Shaping an antibody Fv against an Arthrobacter ANTAR domain-containing protein

A lysine sits on a short loop between two helices of this target, an ANTAR domain-containing protein from Arthrobacter. The site took in that loop, the neighboring helical surfaces and a proline-containing tail. Every structure and outcome here reflects a computed view of the interface, not a laboratory measurement.

Target sequence: MRGSIMETYPFVDAGMWELKYQELLLRFEQERAKVGQLYEALASRDVIGQAKGVLMERHRLDADSAFQLLMLASSRTNLKLHEVARKLVTTGVLVAPEP

Starting Fv: VH: DVQLQESGPSLVKPSQTLSLTCSVTGDSITDWHWSWIRKFPGNRLEYMGYVYVGYPPGYNPSLKSRISITRDTSKNQYYLDLNSVTTEDTATYYCANGSGIYWGQGTLVTVSA VL: DIVLTQSPATLSVTPGNSVSLSCRASQSISDYLHWYQQKSHESPRLLIKAASTRESGIPSRFSGSGSGTDFTLSINSVETEDFGMYFCQQFVTALWTFGGGTKLEIK

Predicted structure:
């Protein structure tokens, strides 16, 4: 015969549920920020891909060499890689002299 | 301002894996390529490799079979793992940004039995 | 592999005198060379970027010159805070290489 089912639920007060709710809200905001960061990273990767394509065509480079040229320009100018890439895509000019 | 700080054990036994963390504040690690460099006793500097989030890392060929550089964007950290260490891996380890302007303070790792 | 050879290995100087440090590359690296200073118990500090451009906050007594394979770091009127290690570094490739360093010490 099955035992009673009504008595297995422990008492918890409203303050405990409020703390759990605030914990879940914090975790939700953290995950939402993480998703935002991932979308920004994806957009940065897209413009870097476009810039690599420009350099691959302009200089007959493979993708790794084109990426390294962007890294060199970033290192030389102290600009973020996606900024170097975006400037190349929008202006057609790599912001650092080629070696 | 961007700040980098290395952390990890100061003593590692031969044949084990040396594991270090670089914690970055003041910017997102997704926005730069990031480096590991070490300085041996006798003041010789060796570039170990780099990582750019979302792309394959680049490694010094002399370390390629033993080195791994990874990252965790949620913690804004990147990592060095160096496998199968020997006493010749005793060095001060630095993390640095891709332009060489921002460096961590360095952490001495001694490999000793 | 690009090898950077620094000379001399050690340079003793009386404060107030001027010195020049040499870095030679095994192949042309254009002007893709940095100079770093590293004092005891400190991290490397970027002095000169791209062979000749002084980094922000670096005293004007430091200057760099050269292109291709031969590079020079000049320190005009050396001060006592200038002694330490000096390294050149190529960045023409994504995998950096460093010179062996020059130790600048007080005579």

H: and L: mark the binder's heavy and light chains, each numbered sequentially rather than by an antibody scheme; unprefixed residues belong to the target. In the starting model, CDR-H1 lay against K80, CDR-H2 against F67 and M71, CDR-H3 against S75 and N78, and the light chain around R76 and the tail. Each step modified the running best, and only improvements were carried forward.

Step 1. Consider L:S30Y, which was predicted to hurt binding. The serine, in CDR-L1, had no stable contact with the target. With tyrosine the complex could not be modelled reliably, so contacts offered no explanation.

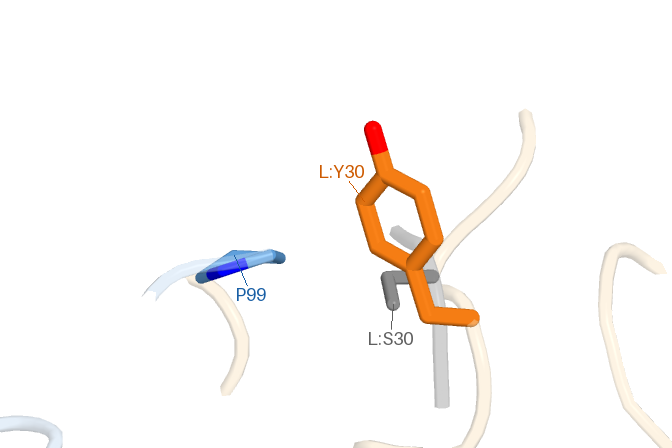
L:S30Y near target P99, with the old side chain gray, the new one orange and target residues blue. Dashes in these pictures mark polar contacts in a single prediction; the text counts only contacts that most of the models share.

Step 2. Relative to the running best, H:G54L + H:S99Y made the predicted interaction much weaker. The backbone of H:G54 had hydrogen-bonded to R45, while H:S99 had hydrogen-bonded to N78 and rested against it. No trustworthy pose emerged afterward. Either larger side chain might have crowded its site.

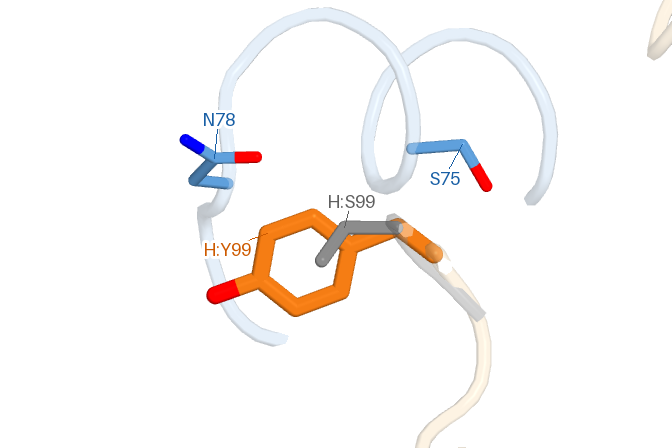
H:S99Y with target S75 and N78.

Step 3. A quick look at H:Y52L: it seemed to hurt modelled binding. This CDR-H2 tyrosine had covered a hydrophobic patch of I48, F67 and L81. The leucine variant's placement was uncertain, leaving open how the smaller side chain would fit there.

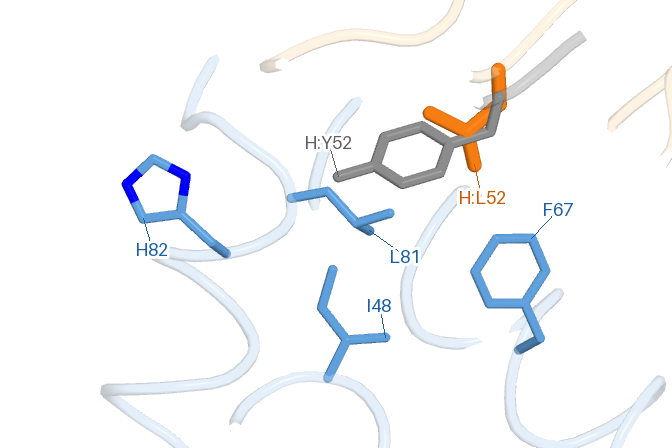
H:Y52L with target I48, F67, L81 and H82.

Step 4. Take H:W32F + L:S30Y, which greatly helped predicted binding and became the running best. H:F32 kept the tryptophan's contacts with N78, L79 and K80 and added S74, while L:Y30 reached P99. H:S28 and H:T30 gained backbone hydrogen bonds to K80, and H:D31 traded its K80 salt bridge for a hydrogen bond to S44; H:H33 left M71. The smaller ring plausibly let CDR-H1 settle against the target loop. Since L:S30Y alone had fared worse, H:W32F was the likelier driver, though it was never tried alone.

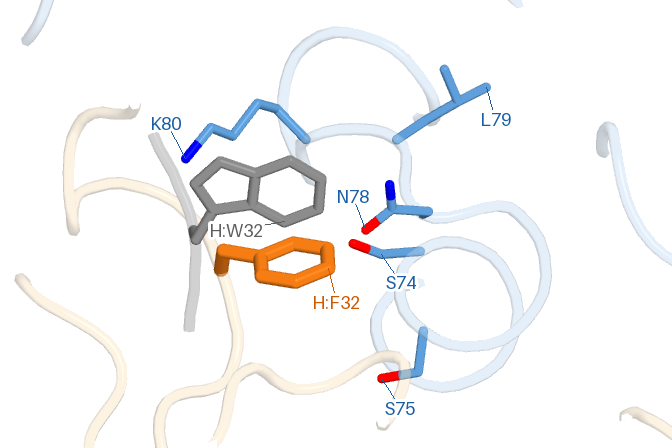
H:W32F with target S74, S75, N78, L79 and K80.

Step 5. Against the running best, L:F91W made the computed interaction far weaker. The CDR-L3 phenylalanine had leaned on R76; tryptophan added contact with S75 and a backbone hydrogen bond to R76. However, the L:D31–R76 salt bridge and the H:G98–S75 backbone hydrogen bond disappeared, suggesting that the larger ring disturbed its polar neighbors.

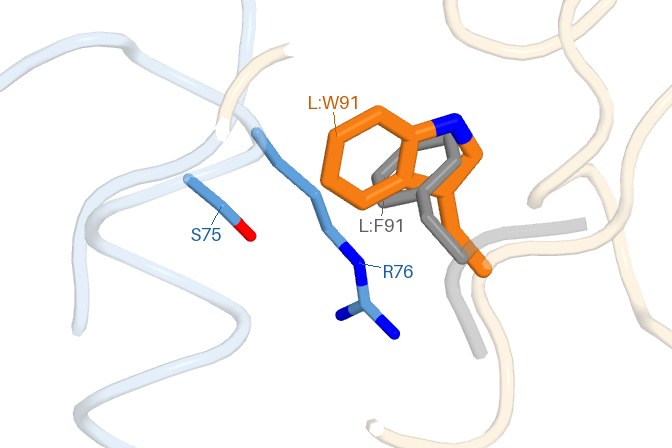
L:F91W with target S75 and R76.

Step 6. Briefly, H:Y55L: modelled binding appeared to suffer badly. Tyrosine and leucine both lay against F67, so the contacts did not explain the loss. A flat aromatic ring may suit F67 better than a branched side chain.

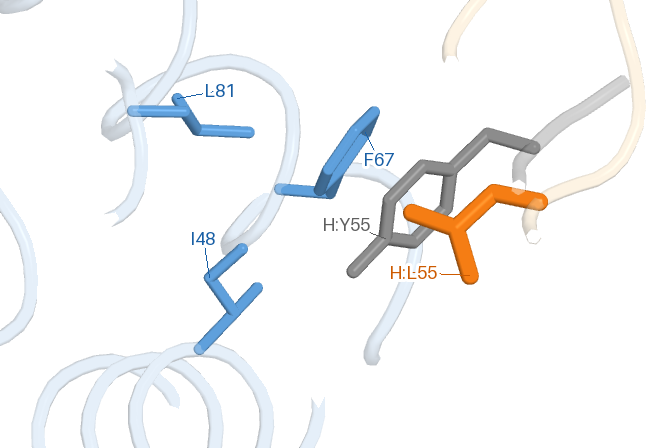
H:Y55L with target I48, F67 and L81.

Step 7. Now for H:Y52S + L:V92I, which hurt predicted binding. H:Y52 had nestled against F67, M71 and L81, which serine only grazed, and CDR-H1's hydrogen bonds shifted. Valine and isoleucine at L:92 both merely brushed L72. Lost hydrophobic coverage at H:52 was the more plausible cause, although neither mutation was isolated.

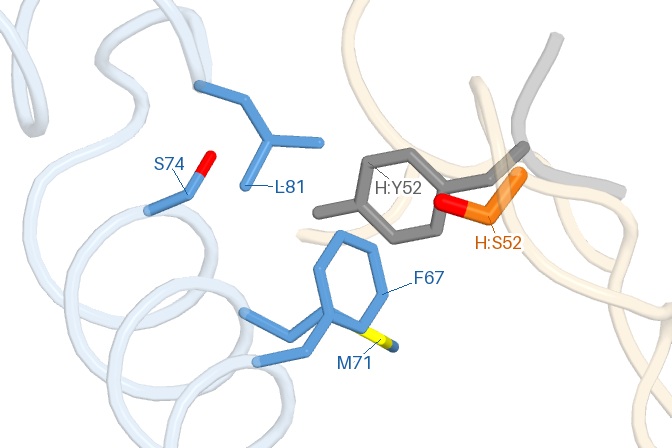
H:Y52S with target F67, M71, S74 and L81.

Step 8. Compared with the running best, H:Y102F + L:F91L left the predicted interaction about the same. Neither residue at H:102 engaged the target consistently. L:L91 stayed on R76 and made the same additions as tryptophan had, but the neighboring salt bridge survived. H:D31 gained contact with H82, while H:S28 and H:T30 lost their bonds to K80; gains and losses may have cancelled.

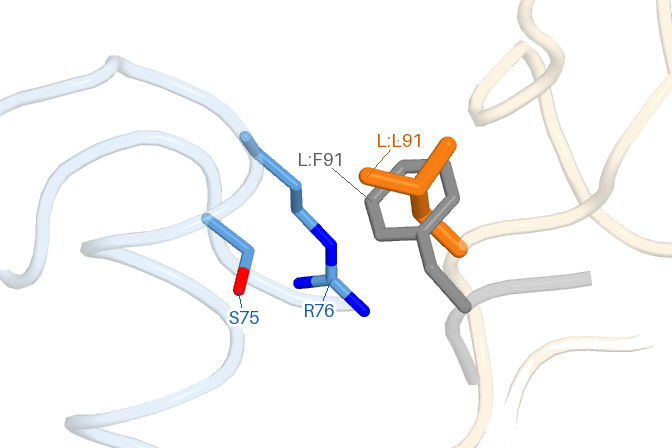
L:F91L with target S75 and R76.

Step 9. A quick pass over L:A94V: it seemed to help modelled binding, and became the running best. The CDR-L3 alanine had touched M71, whereas valine spanned Q68, M71 and L72, and H:D31 also gained contact with H82. The added methyl groups probably filled space against this largely nonpolar stretch of helix.

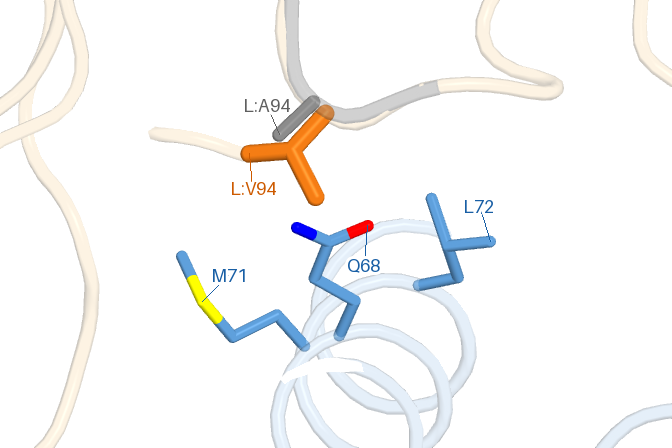
L:A94V with target Q68, M71 and L72.

Step 10. Consider H:H33L + H:G54A, which severely hurt predicted binding. Leucine kept the histidine's contact with M71, but alanine lost the glycine's faint contact with R45. Farther away, the L:D31–R76 salt bridge and L:Y32's hydrogen bond to the P97 backbone vanished. The Fv may have shifted, through either mutation or both.

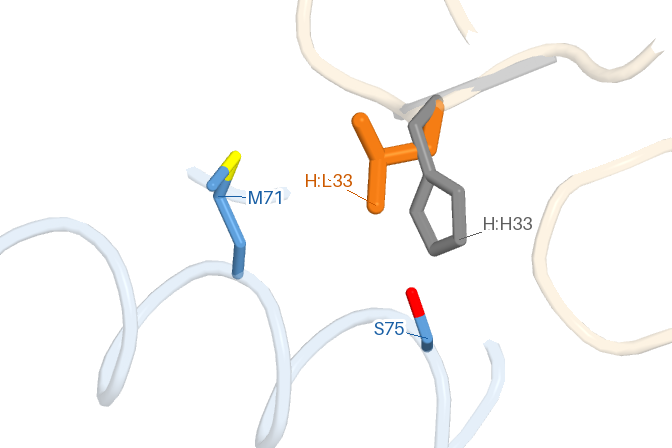
H:H33L with target M71 and S75, the old binder laid onto the new pose.

Step 11. Relative to the running best, L:Y30E made the computed interaction neither stronger nor weaker. Tyrosine had rested on P99, and glutamate found no lasting partner. That contact therefore looked dispensable, supporting the reading that H:W32F had driven step 4.

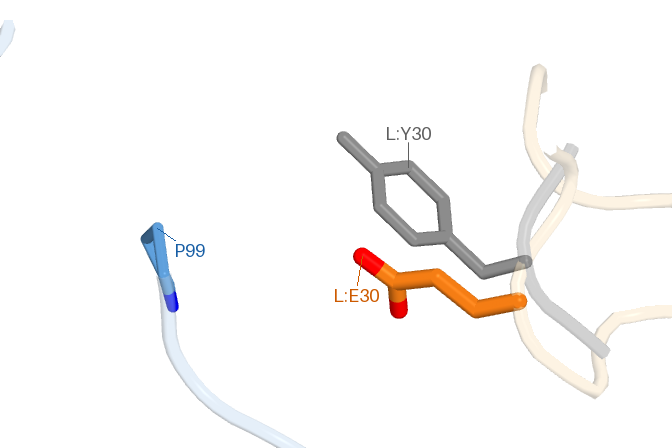
L:Y30E near target P99.

Step 12. In short order, H:D31A + L:Y32V: modelled binding looked much worse. H:A31 kept contact with K80 and the backbone-to-backbone bond with L81, but lost the aspartate's hydrogen bonds to H82. L:V32 touched R76 instead of holding P97 and P99. The H:S28 and H:T30 bonds to K80 also went. Both mutations removed hydrogen-bonding groups, so either could have mattered.

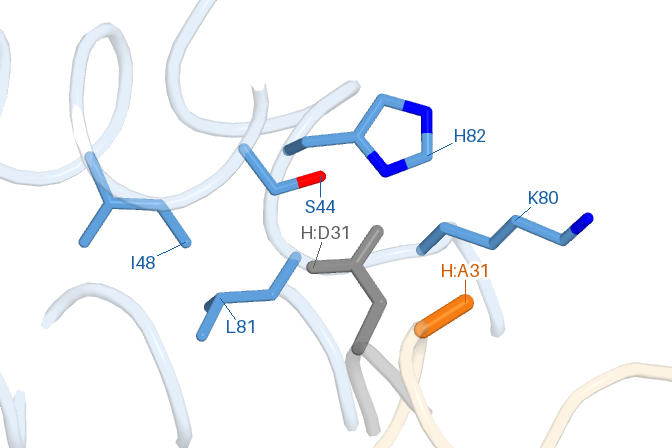
H:D31A with target S44, I48, K80, L81 and H82.

Step 13. Take L:Y30V + L:D31Q, which hurt predicted binding. Valine lost P99, and neutral glutamine could not replace the salt bridge to R76. Hydrogen bonds to S75, N78 and P97 also disappeared, despite new backbone bonds from CDR-L3 to R76. Because losing P99 contact had been tolerated in step 11, the missing charge was the stronger suspect.

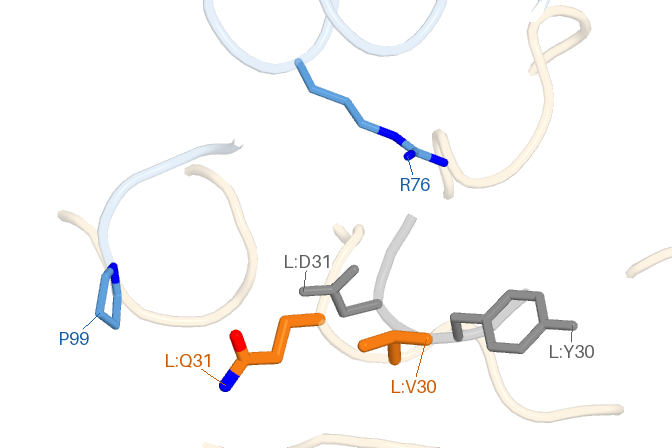
L:D31Q + L:Y30V with target R76 and P99.

Step 14. Against the running best, H:G98M made the predicted interaction far weaker. Methionine pressed on S74 and S75 in place of the CDR-H3 glycine's backbone hydrogen bond to S75. H:S28 and H:T30 released K80, although H:D31 regained its salt bridge there. Glycine probably allowed a close approach that a long side chain prevented.

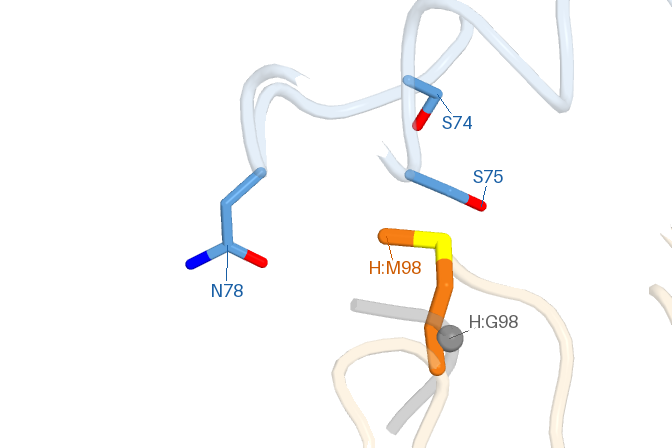
H:G98M with target S74, S75 and N78.

Step 15. Briefly, H:S28L + L:Y32S: the pair seemed to hurt modelled binding. H:L28 retained the backbone bond to K80. L:S32 hydrogen-bonded to R76 but gave up the tyrosine's hold on P97 and P99, and H:N97 lost its bond to N78. As with valine, a short side chain at L:32 apparently could not reach the tail, though its share of the loss was not isolated.

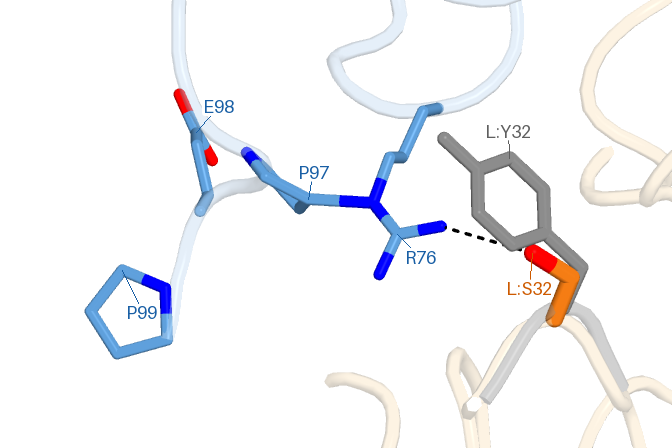
L:Y32S with target R76, P97, E98 and P99.

Step 16. Now for H:S28Q + H:Y52L, which helped predicted binding and became the running best. H:Q28 preserved the backbone bond to K80. H:L52 kept the tyrosine's contacts with F67 and L81 and added M71, while H:Y55 gained R45. Leucine's nonpolar bulk plausibly suited this patch, yet it had fared worse in step 3. Its value might have depended on the intervening mutations or on H:S28Q.

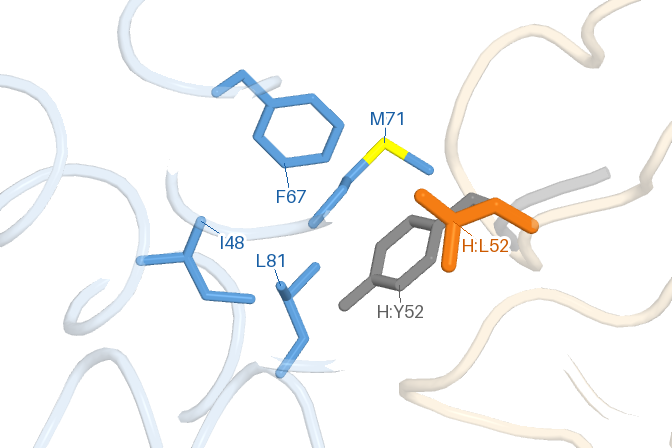
H:Y52L with target I48, F67, M71 and L81.

The overall best carried H:S28Q + H:W32F + H:Y52L + L:S30Y + L:A94V. It was predicted to bind far better than the start, with a confidently modelled interface.

Final Fv: VH: DVQLQESGPSLVKPSQTLSLTCSVTGDQITDFHWSWIRKFPGNRLEYMGYVLVGYPPGYNPSLKSRISITRDTSKNQYYLDLNSVTTEDTATYYCANGSGIYWGQGTLVTVSA VL: DIVLTQSPATLSVTPGNSVSLSCRASQSIYDYLHWYQQKSHESPRLLIKAASTRESGIPSRFSGSGSGTDFTLSINSVETEDFGMYFCQQFVTVLWTFGGGTKLEIK

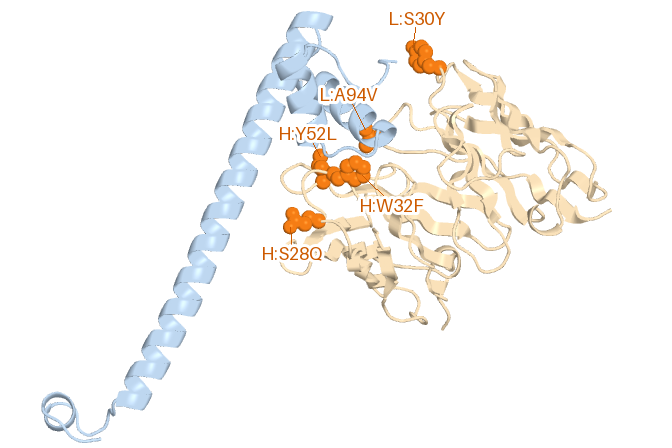
The final complex, with the target pale blue, the binder pale orange and side chains that differ from the start as orange spheres.

The predictions favored a CDR-H1 fitted closely to target residues N78 through H82: phenylalanine at H:32, backbone hydrogen bonds from H:28 and H:30 to K80, and aspartates at H:27 for K80 and H:31 for S44 and H82. Around F67, M71 and L81 they favored hydrophobic coverage, with tyrosine at H:55, valine at L:94 and, depending on context, leucine or tyrosine at H:52. On the light-chain side, they favored aspartate at L:31 opposite R76 and tyrosine at L:32 reaching the tail. L:30 was more forgiving, and L:91 appeared to accept phenylalanine or leucine.

The clearest things to avoid were tryptophan at L:91, leucine at H:55 and bulk at H:98, where glycine bonded to S75. Designs that replaced H:G54, shortened L:Y32 or put serine at H:52 also fared worse, though always with a second mutation present. Above all, the models disfavored new contacts that came at the cost of the R76 salt bridge or the backbone hydrogen bond to S75.